The starting design was a 124-residue nanobody (VHH) that found no well-defined position on its target, the molybdopterin synthase sulfur carrier subunit from Pseudomonadota. All structures and binding outcomes here are predictions, with no measurements behind them.

Target: MDTAVKENAQQSGITVRVRFIGDLPAITGQRTRTVNLPKGATVASLFESLTQTYGKDFSLRLFSRPGKLHHTIFIFVDGEDYNERDGLAAKLGESSEVELLMLPVICGG

Starting nanobody: DVQLVESGGGLVQPGGSLRLSCAYSGSVVIIYIVDWYRQAPGKERELVAGIDLLNADYADSTNYADSVKGRFTISRDSAKNTVYLQMNSLKPEDTAVYYCNAHALAYGRIYTYWGQGTQVTVSS

The two are predicted to dock like this:
């Protein structure tokens, strides 16, 4: 196969490595994914891309309402909680690492 | 307040094995990732292996750097609050200080913690 076919990314794009933790791998079917995004992309842009990849069930499990993450969802960007930045508007770097944590439901005890 | 204590480093011949331990403790925190990093003299710190502690019973809860795949295995013993790095078929290029790194959720926020490191030396 021709490897040149994969040059669909925009010029000066960024590469984001995403780590799915807790209950998220059950939704996505994988523990990690590399996402290519345009330069200037934000955490919100990443979620839009992931929703296109994994479908509406992914979005419905993460958001309690449009623009508002469920309280069981935590986001860690390049070693910092995203709330230390601009939240969903936080910009991603050229080679960012993002952790998405969905706390599992623990019954019993 | 999270404490990480690495142990198990030492001097070993090429082709040998070592098992590193990272014992973690802390109150009112959820530790959900433990990673092993290493740093050789004059080089930048690099990720070696990681484990998702919330899903550690799943076969794919772990990840590895390409340079160690097939030789290193990360695992955990939840009863002992300890993550292990089993290092087999060691090579001189594995010589480094190995650091345990934990990602924790506390009081609605995410924090990272580092241990002090343990030296691994692979030499004849």

Numbering runs sequentially along each chain and follows no antibody scheme. Each step was built on, and compared with, the best design so far, called the baseline.

Step 1 made H103D/G108R/I110Y in CDR3, where the old residues had no reliable contacts. The variant underperformed in silico and was dropped. It had no settled pose either, so contacts could not explain the loss.

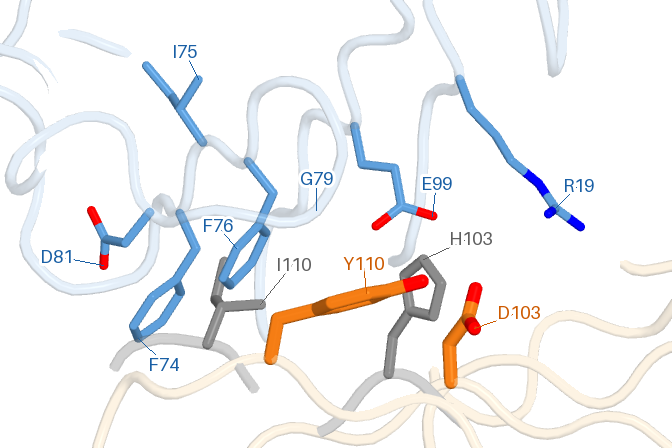
I110Y and H103D near target Arg19, Phe76 and Glu99, with old side chains gray, new ones orange and target residues blue. The close-ups each come from a single predicted structure, whose polar contacts are dashed; the text goes by what most predictions agree on, which may be fewer bonds.

Step 2 tried H103D/L105V/Y107R/I110Y in the same unplaced loop. It was disfavored by the calculation, and its placement stayed uncertain. Two edits were shared with step 1, but neither step separated their effects from the rest.

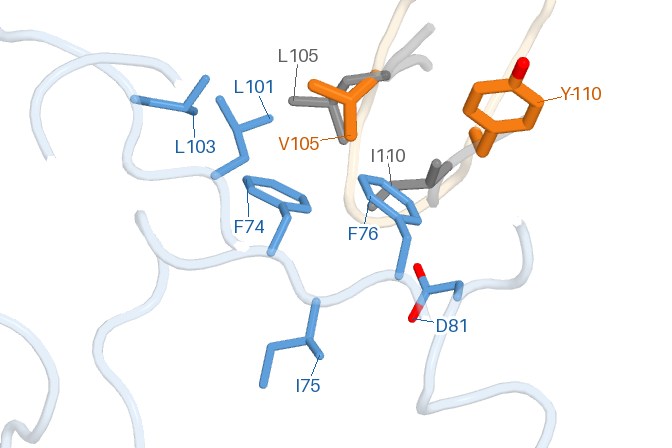
I110Y and L105V with target Phe74, Phe76, Leu101 and Leu103.

Step 3 combined CDR1 and CDR3 edits in I30E/D35I/L105Q, again at positions without known partners. It was predicted to bind more weakly, with no dependable pose to show why. The starting design remained the baseline.

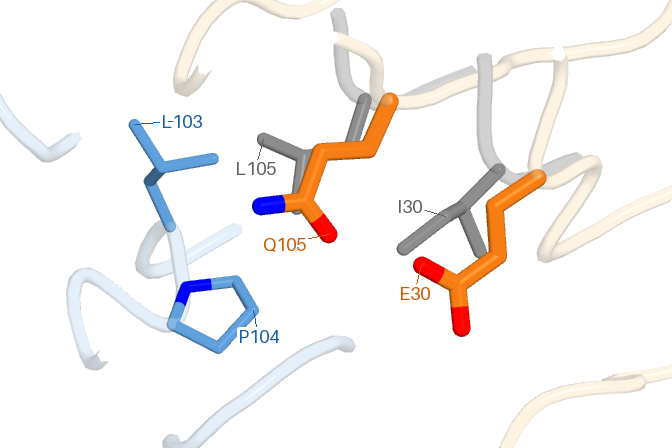
L105Q and I30E near target Leu103 and Pro104, with the old binder laid onto the new pose.

Step 4 introduced N55A/L105I/Y111R, changing CDR2 and CDR3 residues that likewise lacked defined contacts. This variant was predicted to bind far more tightly and became the baseline. A clear pose emerged, with Ala55 against the target's Gly22 and Ile105 on its Phe76 and Leu101, while Arg111 had no stable partner. A small methyl group plausibly suited the close approach to a glycine loop, and branched isoleucine the nonpolar strand surface, though no edit could be credited alone.

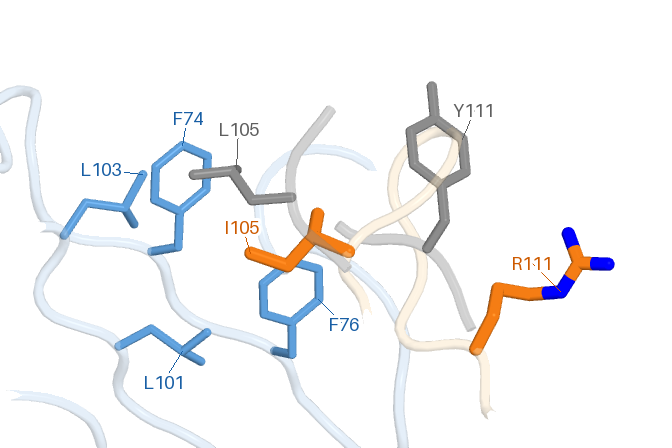
L105I and Y111R with target Phe74, Phe76, Leu101 and Leu103.

Step 5 was D52G/A55L/R109G. Asp52 had hydrogen-bonded to the backbone of target Gly22, Ala55 had rested on that glycine, and Arg109 had formed a salt bridge with target Glu80. The calculation strongly disfavored the set, and the defined pose was lost. Removing polar anchors in both loops while putting leucine in a close-fitting spot probably cost too much.

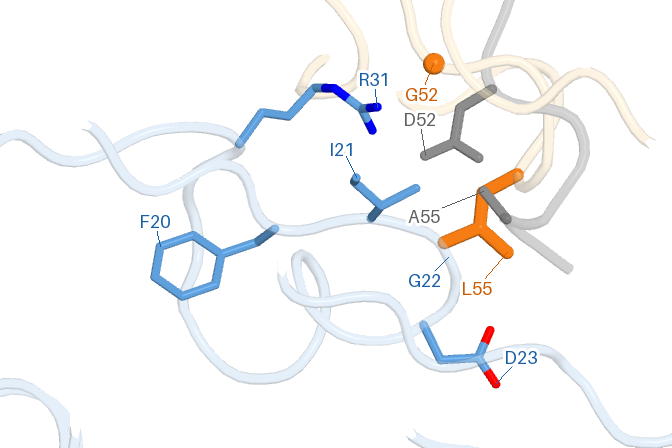
A55L and D52G beside target Ile21, Gly22 and Asp23.

Step 6 made Y32G/I33A/I105N/G108Y. Tyr32 and Ile33 had both touched target Ile21, with Tyr32 also reaching the target's Leu101 and hydrogen-bonding to its Glu99. Ile105 had covered target Phe76 and Leu101, and Gly108 had shared a backbone hydrogen bond with target Asp81. The variant underperformed by a wide margin in silico and could not be placed reliably, likely because so much nonpolar packing disappeared at once.

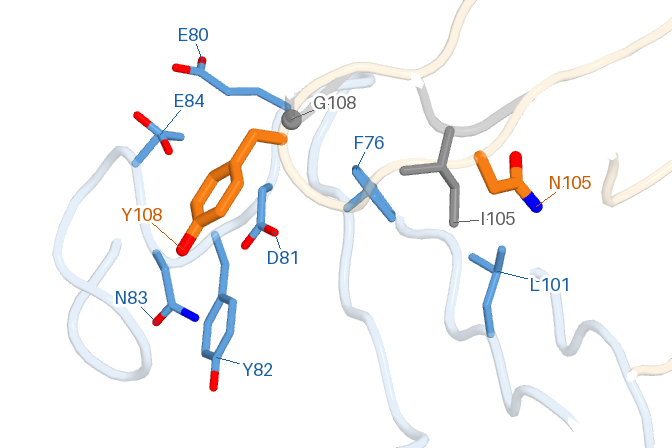
I105N and G108Y laid onto the baseline pose, with target Phe76, Asp81 and Leu101.

Step 7 tried Y32D/G108Y/R109V/I110L. Besides the contacts of Tyr32, Gly108 and Arg109 just described, this involved Ile110, which had lain against target Phe76, Gly79 and Glu99 and made a backbone hydrogen bond with that glycine. Predicted binding was much weaker, and no clear pose remained. Placing aspartate near target Glu99 while removing an arginine may have been a poor match for this acidic surface.

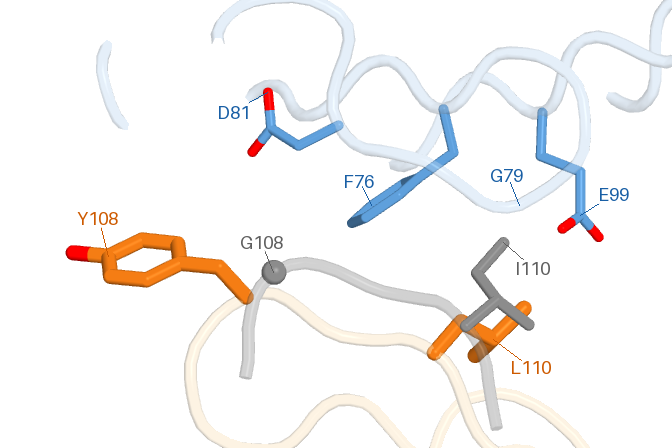
I110L and G108Y laid onto the baseline pose, with target Phe76, Gly79, Asp81 and Glu99.

Step 8 made I110Y alone, replacing the same isoleucine on target Phe76, Gly79 and Glu99. It was disfavored by the calculation and set aside. Tyr110 still touched the first two, but lost the glutamate contact and the backbone hydrogen bond. Elsewhere, Ile33 and Asp35 gained packing and a salt bridge, respectively, with target Arg19, and His103 hydrogen-bonded to target Glu99. Meanwhile CDR2 lost contacts with target Ile21, Asp23 and Pro25. In this background, the larger ring seemed to shift the whole binder at CDR2's expense.

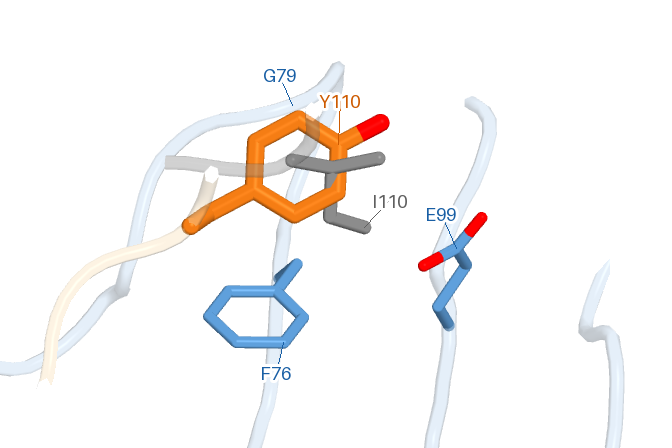
I110Y with target Phe76, Gly79 and Glu99.

Step 9 was L54V/Y58S/G108R/R109E. Leu54 had contacted target Ile21 and Leu101, and Tyr58 target Pro25 and Ala26, while Gly108 and Arg109 had held target Asp81 and Glu80. The variant was predicted to bind far more weakly and had no settled pose. Reversing the charge opposite target Glu80 was a plausible cause, as was trimming the CDR2 side chains.

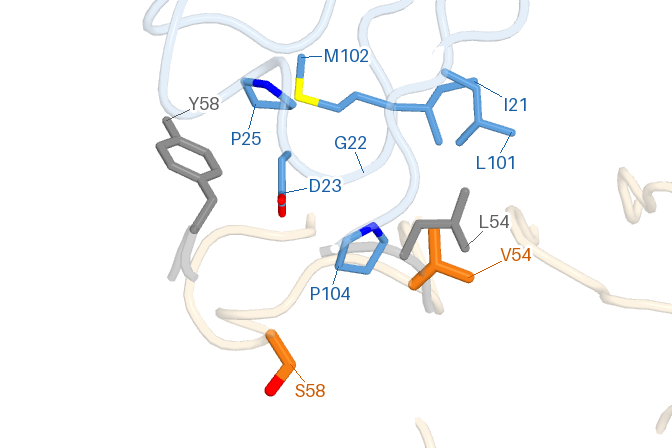
L54V and Y58S near target Ile21, Pro25 and Leu101.

Step 10 tested G108R by itself, where glycine had offered only its backbone hydrogen bond to target Asp81. It outperformed the baseline in silico and was carried forward. Arg108 kept that bond, lay against target Asp81 and Glu84, and formed a salt bridge with the latter. A long, positive side chain apparently suited this acidic patch. In steps 1 and 9, the surrounding sequence had presumably masked that benefit.

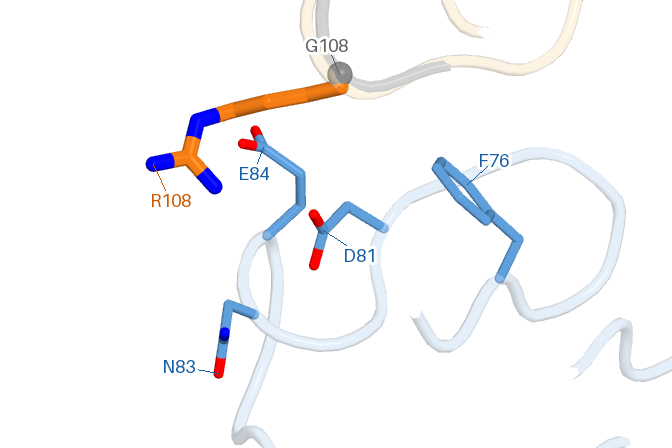
G108R with target Asp81, Asn83 and Glu84.

Step 11 made Y32D/I33V/D52E/R108N. Tyr32, Ile33 and Asp52 had all touched target Ile21, with Asp52 also bonding to the backbone of target Gly22, and Arg108 had paired with target Glu84. The set was strongly disfavored by the calculation, and its placement became uncertain. Asparagine could not supply the salt bridge, and the longer glutamate may have misaligned the hydrogen bond.

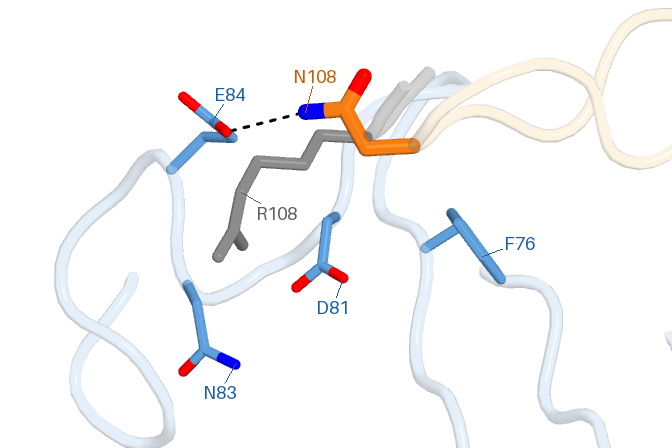
R108N with target Asp81, Asn83 and Glu84.

Step 12 tried Y32L/L54I/Y58L/H103D. In this baseline, Tyr32 had met target Ile21, Leu101 and Glu99, and Leu54 target Leu101, Leu103 and Pro104. Tyr58 had rested on target Pro25 and Ala26, while His103 only grazed target Arg19. The variant was predicted to bind much more weakly, although it kept a pose. Asp103 gained a salt bridge with target Arg19, and Ile54 exchanged target Pro104 for Gly22. However, Leu32 retained only the packing, Leu58 disengaged, and Ile105 and Ile110 lost their packing on target Leu101 and Gly79, respectively. The new charge pair apparently could not offset these scattered losses.

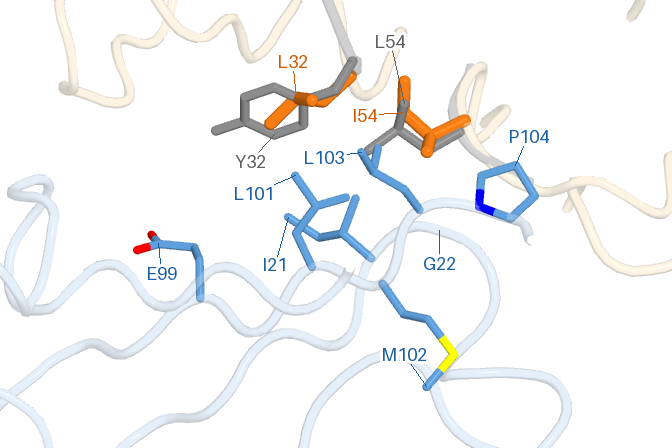
L54I and Y32L with target Ile21, Glu99, Leu101 and Leu103.

Step 13 was V29A/H103D/I110Y. Val29 had lacked a regular partner, His103 had brushed target Arg19, and Ile110 had sat on target Phe76, Gly79 and Glu99. The variant greatly underperformed in silico and lost its defined pose. Since His103 had bonded to target Glu99 when Tyr110 was present in step 8, an aspartate there might have been repelled.

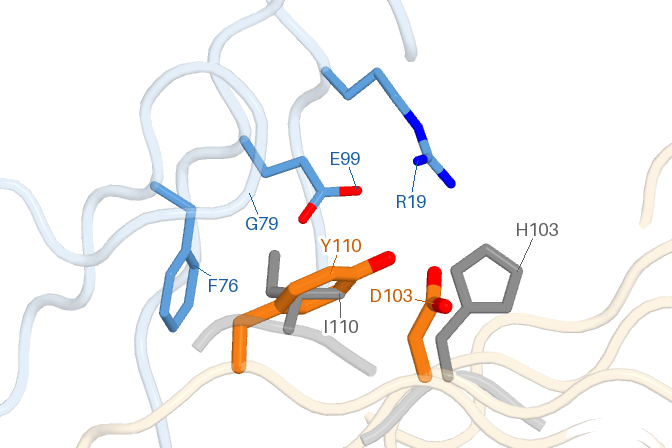
I110Y and H103D with target Arg19, Phe76, Gly79 and Glu99.

Step 14 changed only CDR2, with D52M/L54Y/Y58I. Asp52 had held the backbone of target Gly22, Leu54 had lain on target Leu101, Leu103 and Pro104, and Tyr58 on target Pro25 and Ala26. The calculation heavily disfavored the variant and gave no reliable placement. Methionine could not reproduce the aspartate's hydrogen bond, and Tyr54 may have been too bulky.

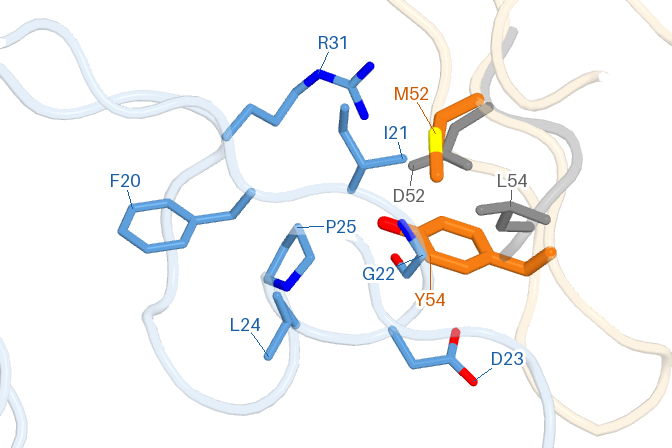
L54Y and D52M laid onto the baseline pose, with target Ile21, Gly22, Asp23 and Pro25.

Step 15 made Y32F/L54M/Y58K/R108D. It replaced Tyr32, the hydrogen-bond partner of target Glu99, along with the same two CDR2 packing residues and the arginine paired with target Glu84. Predicted binding was far weaker, with no clear pose, so the step 10 design remained the baseline. A negative charge facing target Asp81 and Glu84 was a likely contributor, though it was not tested alone.

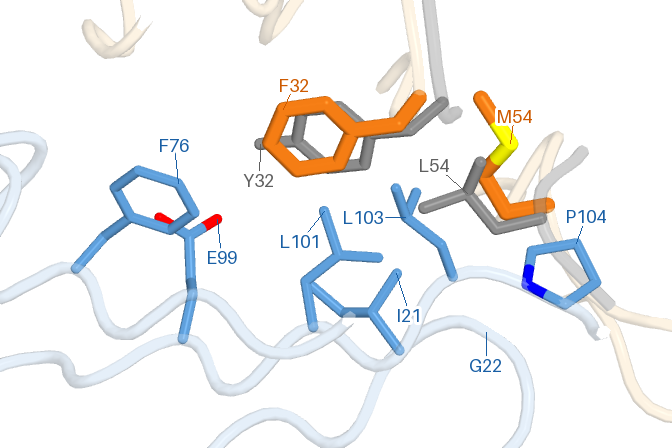
L54M and Y32F with target Ile21, Glu99, Leu101 and Leu103.

Step 16 tried V29A/Y32V/D57N/I110Y. Val29 had made no lasting contact, and Asp57 had only skimmed target Asp23. Tyr32 had engaged target Ile21, Leu101 and Glu99, and Ile110 target Phe76, Gly79 and Glu99. The combination was favored by the calculation and became the baseline.

Tyr110 kept all of the isoleucine's contacts, including the backbone hydrogen bond, and also reached target Ile21. Val32 touched only target Leu101, while Ala29 and Asn57 had no steady partners. His103 settled against target Arg19, although Leu54 left target Leu101 and Tyr58 lost its packing. Because I110Y alone had underperformed, shrinking residue 32 may have made room for the ring near target Ile21. That pairing was never isolated from the other changes.

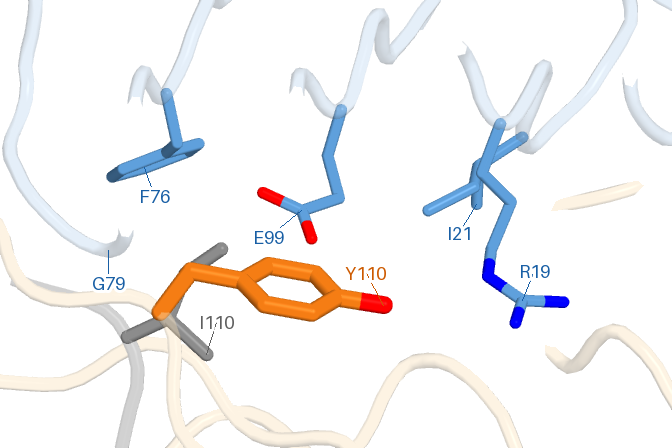
I110Y with target Arg19, Ile21, Phe76, Gly79 and Glu99.

Step 17 made V28G at a CDR1 position with no consistent target contact. Predicted binding was essentially unchanged, and the baseline kept its valine. Gly28 found no partner either, as would be expected for a position outside the interface.

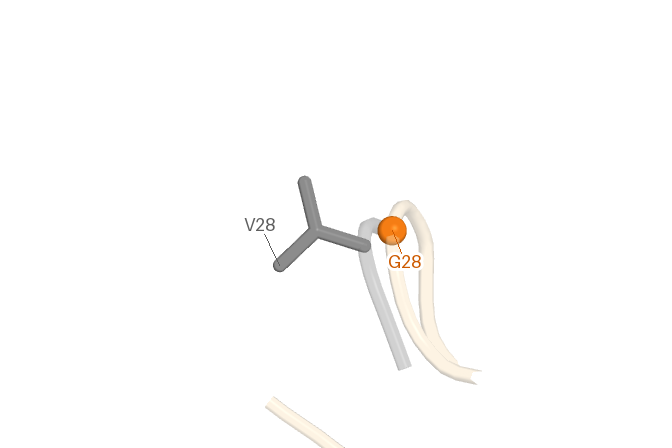
V28G, with no target residue close enough to be drawn.

The best design overall came from step 16 and carried V29A/Y32V/N55A/D57N/L105I/G108R/I110Y/Y111R. It was predicted to bind far more tightly than the start, with a well-defined modelled interface.

Final nanobody: DVQLVESGGGLVQPGGSLRLSCAYSGSVAIIVIVDWYRQAPGKERELVAGIDLLAANYADSTNYADSVKGRFTISRDSAKNTVYLQMNSLKPEDTAVYYCNAHAIAYRRYRTYWGQGTQVTVSS

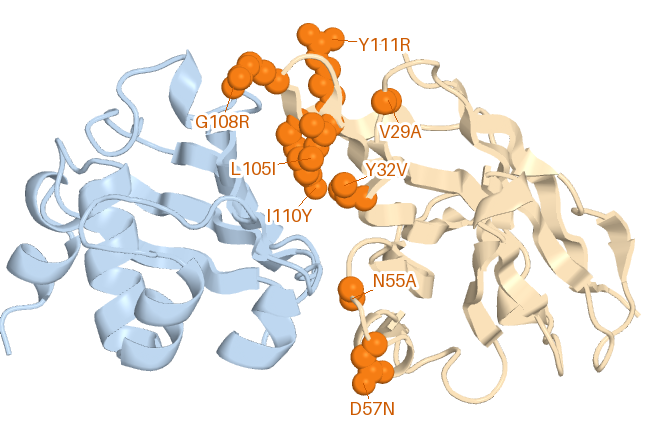
The whole final complex, with the target pale blue, the binder pale orange and side chains that differ from the start as orange spheres.

Taken together, the predictions favored a binder that covered the target's nonpolar strand residues Ile21, Phe76 and Leu101 and anchored itself on the neighbouring loops. Ile33 and Ile105 supplied that cover, along with Tyr110 when it came with the smaller Val32. In CDR2, the favored arrangement kept a short hydrogen-bonding Asp52 and a small Ala55 at target Gly22, a nonpolar Leu54 on target Leu103, and the backbone of Ala56 bonded to target Asp23.

At the target's acidic Glu80, Asp81 and Glu84, the predictions favored arginines at binder positions 108 and 109, with backbone hydrogen bonds from positions 108 and 110. Arg108 had the cleanest support, as the only gain traced to a single edit. The calculations disfavored combinations that put acidic residues at binder positions 32, 103, 108 or 109, replaced Asp52 or Leu54, or stripped several packing side chains together. They also disfavored every variant with tyrosine at both 32 and 110, so those two positions are best chosen as a pair.